# Minibinder design against a Paenibacillus DUF1617 family protein

The target was a DUF1617 family protein from Paenibacillus.

Target sequence: MKLYKFELENFIAYLDKLKTDRTDTRHRVKFKGLLTDHYTELLNDANDINLDYVIKDKEGNPIVENGKYTFENDNERLSELNKLYNEEIVIDETDERKAMLLSVKESVINRGPTEFTGTEGDWYVRFCEIVEQIEYKDEQ

Starting binder sequence: MSYLEEMLEKLNKIREEKGKDSPEALRLGGRFNALVVYDLLRVSDQAKEVFKTLSEESQKEIKEQIERIRSQ

Here is the predicted structure of the unmutated complex.
């Protein structure tokens, strides 16, 4: 299944709203770990982009004023961040992951909040679209 | 015009032409929010100015996302 890197934080947050039994909770926590690894990589990659644009002192250290960095070419910096955040991740649907991914698919669709406000409903529909990519060939 | 201001203008045009619930609007809106959240956490002034122009609902969503990240 595929999703965009900019979706990771919202999806991780949604997983924490699911009400699941012990078995489905173990599967959800393992899946959340996979998403968290990708989210950590995204933040590291974004930080590397920022370091290319940060204004540095004479010793090559980023200048910090009021707990903040200052950037050169700020529009180019954000353009690169936008491209990064629009990249996709792939979670491979391997045989070893079958039980976890099928549990997560059911939990995402059925075990979350039943009432939504603001953009919460739009995110729910999107998370359903993402997990509905999960398909295993079964004798049914 | 700043990069985020241009991105917001494109987002508003897509919302008007294809609707707020269109896949295109949701994708660009989600990416815009993610960039604003990241920039507010890691600090440049561009995101602060754009944030002030957002609806109360959008500001609330971004603040909630920031609080989640800070509590980690």
């Amino acid at each position: 299944m595929k999703l965009y890197k900019f979706e990771l934080e919202n999806f991780i947050a949604y997983l924490d709203k699911l009400k699941t039994d012990r078995t489905d909770t173990r599967h959800r926590v393992k899946f959340k770990g996979l998403l968290t690894d990708h989210y950590t990589e995204l933040l590291n990659d974004a930080n590397d982009i920022n370091l290319d644009y940060v204004i540095k002192d004479k010793e090559g250290n980023p200048i910090v004023e009021n707990g903040k960095y200052t950037f050169e070419n700020d529009n180019e910096r954000l353009s690169e961040l936008n491209k990064l955040y629009n990249e996709e991740i792939v979670i491979d649907e391997t045989d070893e992951r079958k039980a976890m991914l099928l549990s997560v698919k059911e939990s995402v669709i059925n075990r979350g909040p039943t009432e939504f406000t603001g953009t919460e409903g739009d995110w729910y529909v999107r998370f359903c679209e993402i997990v509905e990519q999960i398909e295993y060939k079964d004798e049914q | 015009m700043s990069y985020l201001e241009e991105m917001l203008e494109k987002l508003n045009k897509i919302r008007e032409e294809k609707g707020k619930d269109s896949p295109e609007a949701l994708r660009l809106g989600g990416r815009f929010n993610a960039l604003v959240v990241y920039d507010l956490l890691r600090v440049s002034d561009q995101a602060k100015e754009v944030f002030k122009t957002l609806s109360e609902e959008s500001q609330k969503e971004i603040k909630e996302q920031i609080e989640r990240i800070r509590s980690q």

None of these binders was made or assayed, and all structures and effects on binding are predictions.

## Helices 1 and 2 of the binder

The first mutant had asparagine in place of Tyr3, on binder helix 1. The tyrosine lay against target Asn75, Leu78, Ser79 and Asn82, with a side-chain hydrogen bond to Asn82 and a backbone one to Asn75. Computed binding went down, and the starting design remained the parent. The mutant could not be placed reliably on the target, perhaps because a short polar side chain could not cover the surface that the ring had.

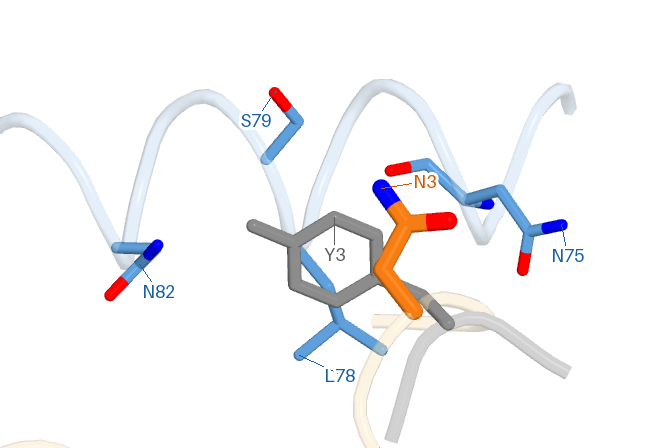
Asparagine (orange) in place of Tyr3 (gray), overlaid on the parent's pose, with target Asn75, Leu78, Ser79 and Asn82 in blue. Each close-up shows one of several predicted models, with close polar atoms joined by dashes; a bond that most other predictions lack is treated as absent in the text.

On helix 2, glycine was tried in place of Arg31, which rested on target Phe6, Tyr85 and Asn86 and hydrogen-bonded to Asn82 and Asn86. The modelled interaction was about as strong as before, and the parent was kept. Glycine only grazed Phe6, and binder Tyr38 lost its bond to the backbone of target Asn47. New contacts may have compensated: binder Met7 met target Asn82, and binder Glu57 bonded to the backbone of target Thr119.

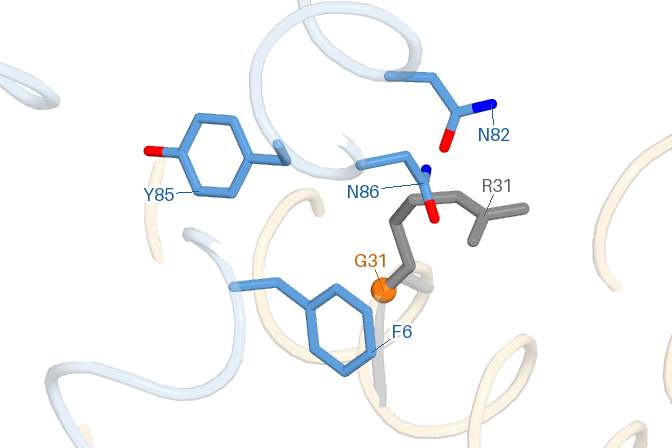
Glycine in place of Arg31, with target Phe6, Asn82, Tyr85 and Asn86.

Next came lysine in place of Leu26, a helix 2 residue that leaned on target Asp122. The calculation disfavored it and found no convincing pose. Although lysine might have paired with the aspartate, leucine's nonpolar packing apparently suited this spot better.

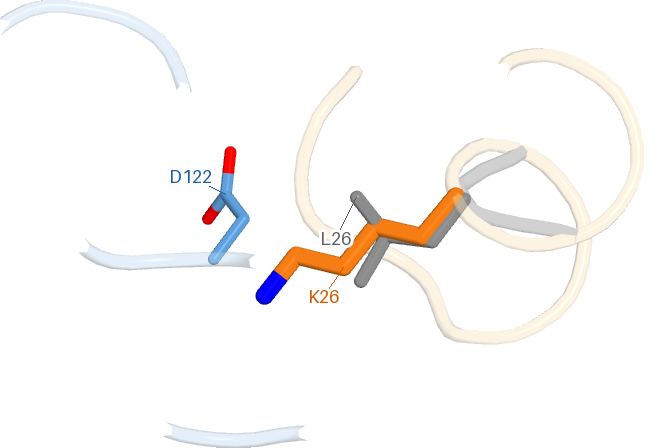
Lysine in place of Leu26, overlaid on the parent's pose beside target Asp122.

## The loop after helix 2 and its flanking helices

Glutamine went in place of Ser44, a binder loop residue that touched target Phe71 and hydrogen-bonded to Arg77. Computed binding went up, and this mutant became the parent. Gln44 merely brushed target Lys68, so its contacts did not explain the gain.

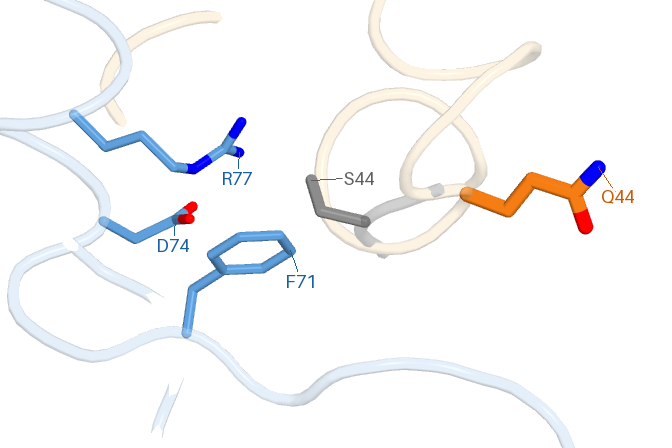
Glutamine in place of Ser44, with target Phe71, Asp74 and Arg77.

Another mutant had tyrosine in place of Arg31, the helix 2 residue that reached target Phe6, Asn82, Tyr85 and Asn86. The modelled interaction got much weaker, and the change was dropped. No dependable pose emerged. Since glycine had been tolerated, the likely problem was fitting a rigid ring here, more than losing the arginine.

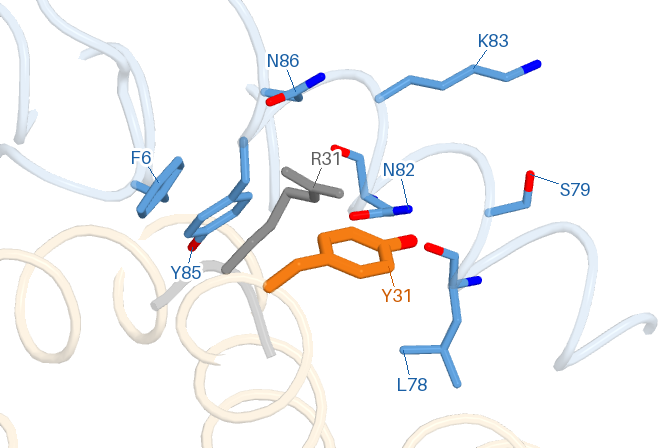
Tyrosine in place of Arg31, overlaid on the parent's pose near target Phe6, Asn82, Tyr85 and Asn86.

At the start of helix 3, arginine was put in place of Asp45, which lay against target Lys68 and formed a salt bridge with it. The calculation strongly disfavored this, so aspartate stayed. The complex was uncertain, but a long, positive side chain would plausibly be repelled by the lysine.

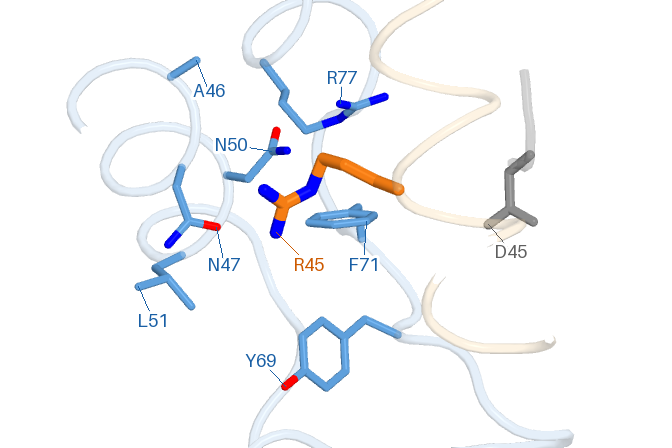
Arginine in place of Asp45, overlaid on the parent's pose near target Asn50, Tyr69, Phe71 and Arg77.

## The surface around target Phe6, Asn82 and Tyr85

Isoleucine was tried in place of Arg27, on helix 2, where the parent touched target Tyr4. Computed binding fell sharply, and the change was discarded. There was no trustworthy pose to inspect; a nonpolar, beta-branched residue may have suited neither the helix nor this partly polar surface.

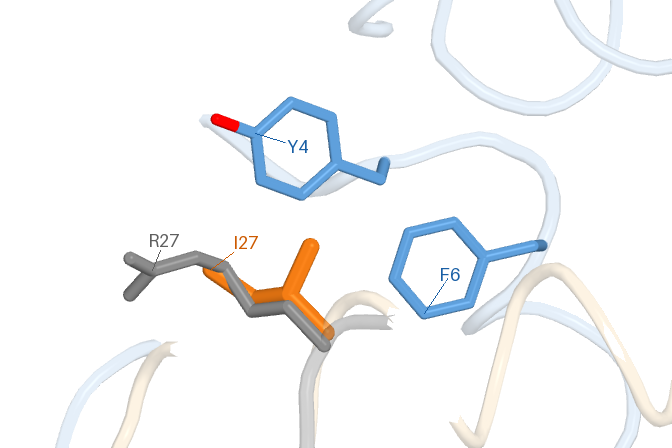
Isoleucine in place of Arg27, with target Tyr4 and Phe6.

Further along helix 2 came valine in place of Leu35, which nestled among target Leu81, Asn82 and Tyr85. This was expected to hurt binding greatly, and leucine was retained. The mutant had no reliable placement, possibly because valine was too short to reach those residues.

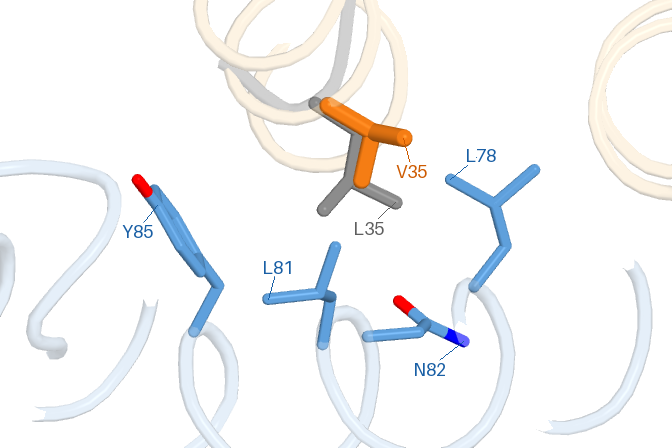
Valine in place of Leu35, overlaid on the parent's pose with target Leu78, Leu81, Asn82 and Tyr85.

One mutant combined phenylalanine in place of Tyr3 with histidine in place of Arg27. The tyrosine had covered target Asn75, Leu78, Ser79 and Asn82, while the arginine had touched target Tyr4. The calculation favored the pair, and both changes passed into the parent. Phe3 kept the packing and the backbone bond to Asn75 but, lacking a hydroxyl, gave up the bond to Asn82. His27 lay against target Tyr4 and Phe6 and hydrogen-bonded to Asn86, while binder Asp45 lost its salt bridge to target Lys68. Histidine's polar ring may have matched this mix of aromatic and amide groups, though neither change was tested alone.

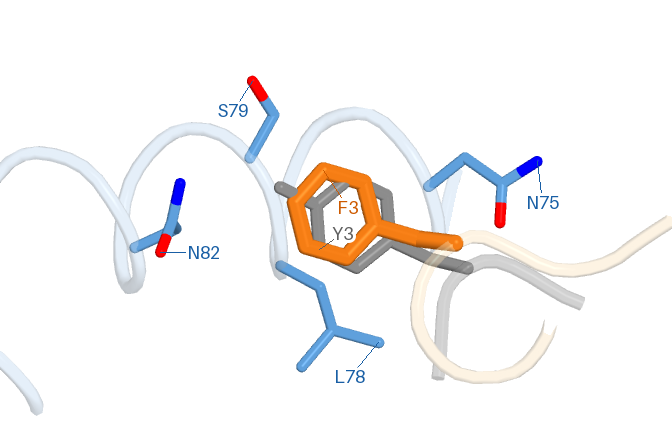
Phenylalanine in place of Tyr3, with target Asn75, Leu78, Ser79 and Asn82.

Phenylalanine was then put in place of Leu35, opposite target Leu81, Asn82 and Tyr85. The modelled interaction became far weaker, leaving the parent as it was. No clear pose was found, and the ring may have been too bulky for the space.

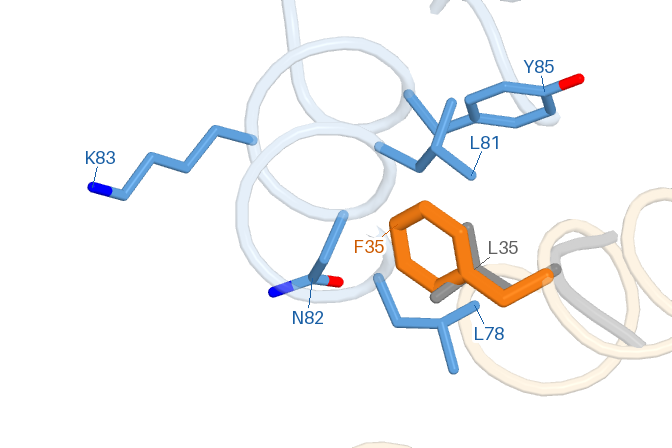
Phenylalanine in place of Leu35, overlaid on the parent's pose with target Leu78, Leu81, Asn82 and Tyr85.

Threonine in place of Leu35 altered the same contact with target Leu81, Asn82 and Tyr85. It was heavily disfavored by the calculation and was not kept. The pose was again unresolved; threonine probably shared valine's short reach while adding a hydroxyl to a largely nonpolar site.

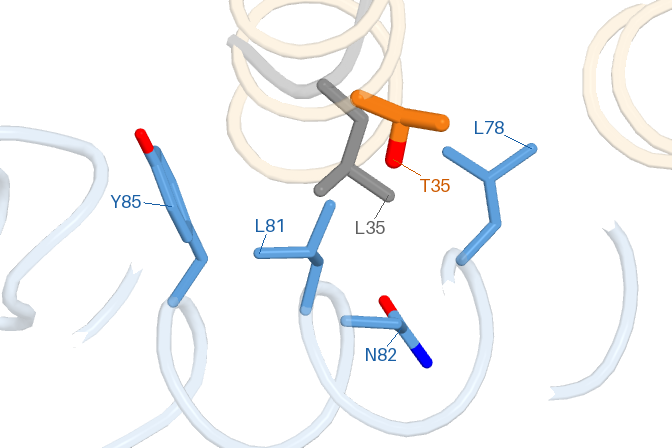
Threonine in place of Leu35, overlaid on the parent's pose with target Leu78, Leu81, Asn82 and Tyr85.

The following mutant had methionine in place of both His27 and Tyr38, on helix 2. The histidine had contacted target Tyr4, Phe6 and Asn86. The tyrosine had sat among target Leu43, Ala46, Asn50, Leu81 and Tyr85, hydrogen-bonding to Asn50 and the backbone of Ala46 and Asn47. Computed binding dropped steeply, and neither change was carried forward. No credible complex was predicted. Methionine could presumably replace neither the rings nor their hydrogen bonds, but the loss could not be assigned to either position.

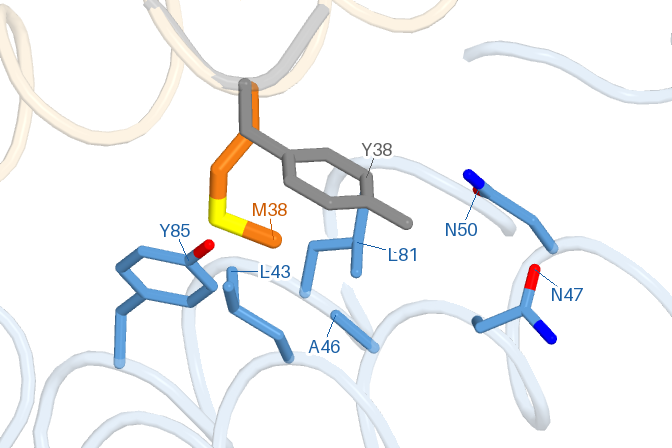
Methionine in place of Tyr38, overlaid on the parent's pose with target Leu43, Ala46, Asn47, Asn50, Leu81 and Tyr85.

## The edge beside target Lys68

In the binder's loop, glycine went in place of Val43, which had no consistent contact with the target. The modelled interaction got much stronger, and this mutant became the parent. The Gly43 backbone hydrogen-bonded to target Lys68. Binder Gln44 now bonded to the backbone of target Tyr69, binder Asp45 regained its salt bridge with Lys68, and binder Gln46 traded packing against target Leu78 for a hydrogen bond to Asp74. Binder Tyr38 lost its bond to the backbone of target Ala46 and its packing against Asn50. Glycine's backbone freedom probably let the binder's loop settle against the target's.

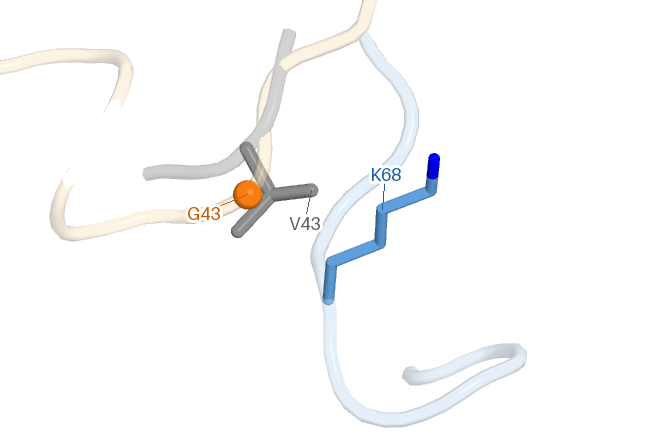
Glycine in place of Val43, with target Lys68.

At the end of helix 2, asparagine was tried in place of Arg42, which only skimmed target Asn50 and Lys68. Computed binding was essentially unchanged, and arginine stayed. Asn42 made the same glancing contacts, suggesting that this side chain contributed little.

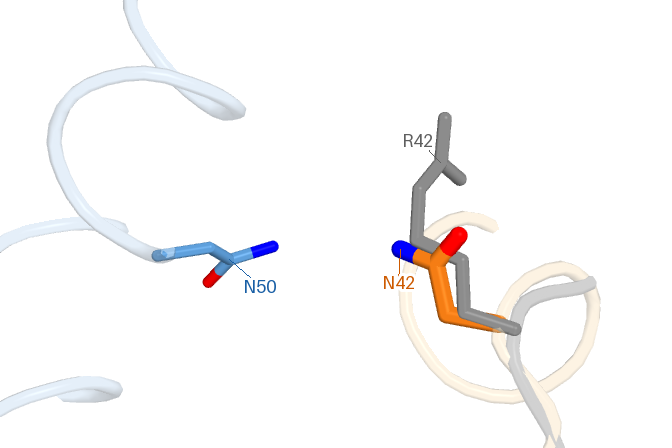
Asparagine in place of Arg42, with target Asn50.

## The target helix from Asp74 to Asn86 and the adjoining loop

Glutamate was put in place of Leu35, which still sat against target Leu81, Asn82 and Tyr85. The change was expected to hurt badly and was set aside. The binder could not be positioned with confidence, likely because burying a charge against leucine and tyrosine is costly.

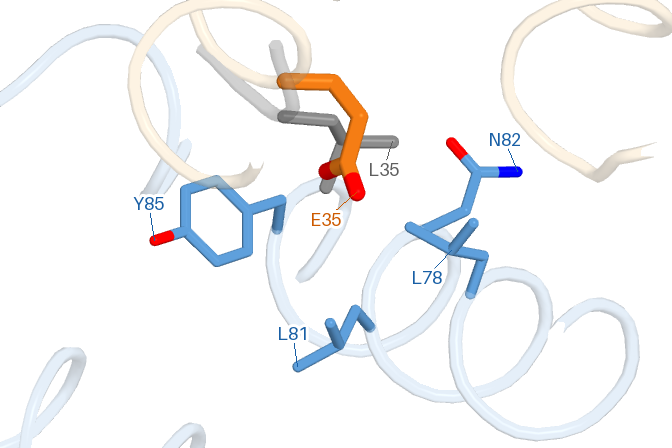
Glutamate in place of Leu35, overlaid on the parent's pose with target Leu78, Leu81, Asn82 and Tyr85.

Glycine in place of Phe3 came together with isoleucine in place of Gly30. The phenylalanine had covered target Asn75, Leu78, Ser79 and Asn82, whereas Gly30, on helix 2, had scarcely reached target Phe6 and Trp123. The calculation strongly disfavored this mutant, and the parent stood. Gly3 made only backbone hydrogen bonds, to target Asp74 and Asn75, while Ile30 pressed against Phe6 and Trp123. Binder Tyr38 lost contact with target Leu81, binder Gln46 lost its bond to target Asp74, and binder Asp21 no longer lay near the like charge of target Asp122. The missing ring, crowding by isoleucine, or both could have been responsible.

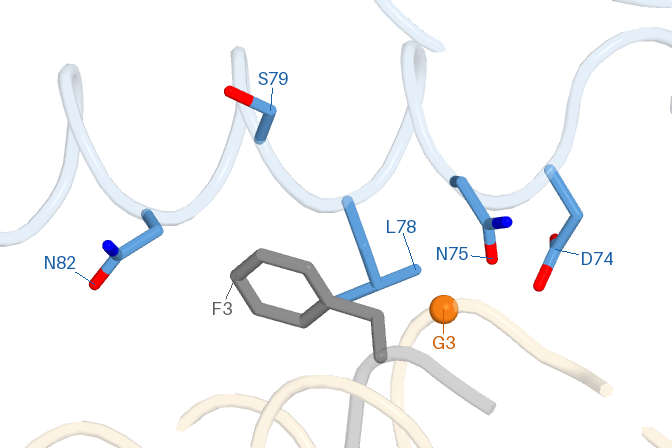
Glycine in place of Phe3, with target Asp74, Asn75, Leu78, Ser79 and Asn82.

Serine in place of Gln44 restored the starting residue at a loop position that now touched target Phe71 and bonded to the backbone of Tyr69. Computed binding went down, so glutamine was kept. Ser44 made no lasting contact and was probably too short to reach the target from the rearranged loop.

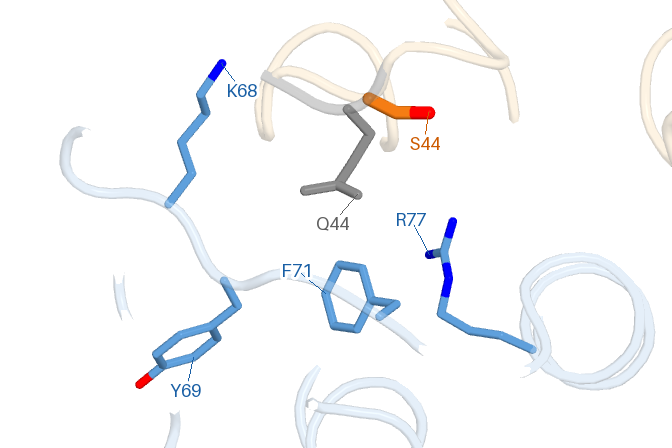
Serine in place of Gln44, with target Lys68, Tyr69, Phe71 and Arg77.

On helix 2, glycine went in place of Ala34, which rested on target Tyr85. The modelled interaction weakened greatly, and alanine was retained. No reliable pose was obtained. Removing the methyl group may have both left a gap over the ring and loosened the helix.

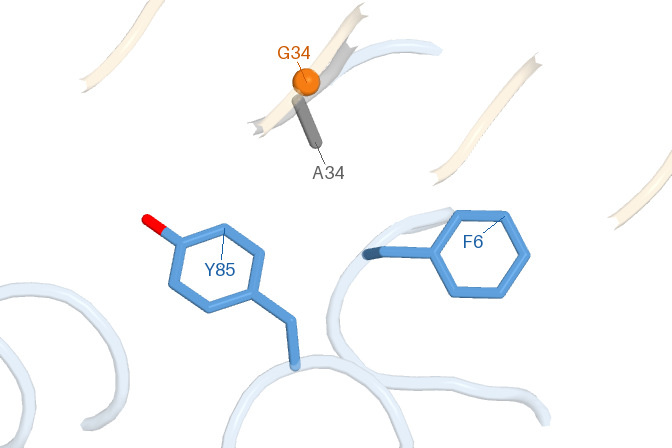
Glycine in place of Ala34, overlaid on the parent's pose with target Phe6 and Tyr85.

## The whole interface

The best design had phenylalanine in place of Tyr3, histidine in place of Arg27, glycine in place of Val43 and glutamine in place of Ser44. The calculation strongly favored it over the starting design and predicted its interface with confidence.

Final binder sequence: MSFLEEMLEKLNKIREEKGKDSPEALHLGGRFNALVVYDLLRGQDQAKEVFKTLSEESQKEIKEQIERIRSQ

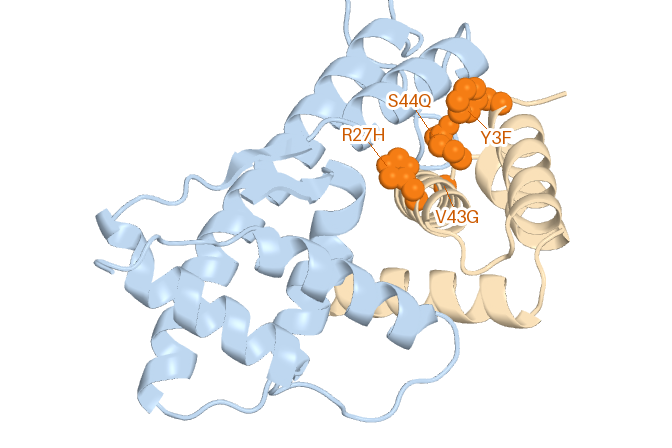
The final complex, with the target in pale blue, the binder in pale orange and the side chains that differ from the start as orange spheres.

The predictions favored a close, largely nonpolar fit along the target helix bearing Leu78, Leu81 and Tyr85. On the binder, that meant an aromatic ring at position 3, alanine at 34 and leucine at 35, where shorter, bulkier, polar and charged replacements were all strongly disfavored. Binder Tyr38 and His27 combined ring packing with hydrogen bonds on either side of this core, although neither was isolated by a single change. Facing the target loop from Lys68 to Phe71, the favored binder residues were a flexible glycine at 43, a long, polar glutamine at 44 and a negative aspartate at 45.

The predictions also argued against lysine at binder position 26, isoleucine at 27, tyrosine at 31 and arginine at 45. They left room for glycine at 31 and asparagine at 42. Glycine's effect depended on its setting: it was expected to help in the loop, but to hurt where it removed the small helical side chain resting on target Tyr85.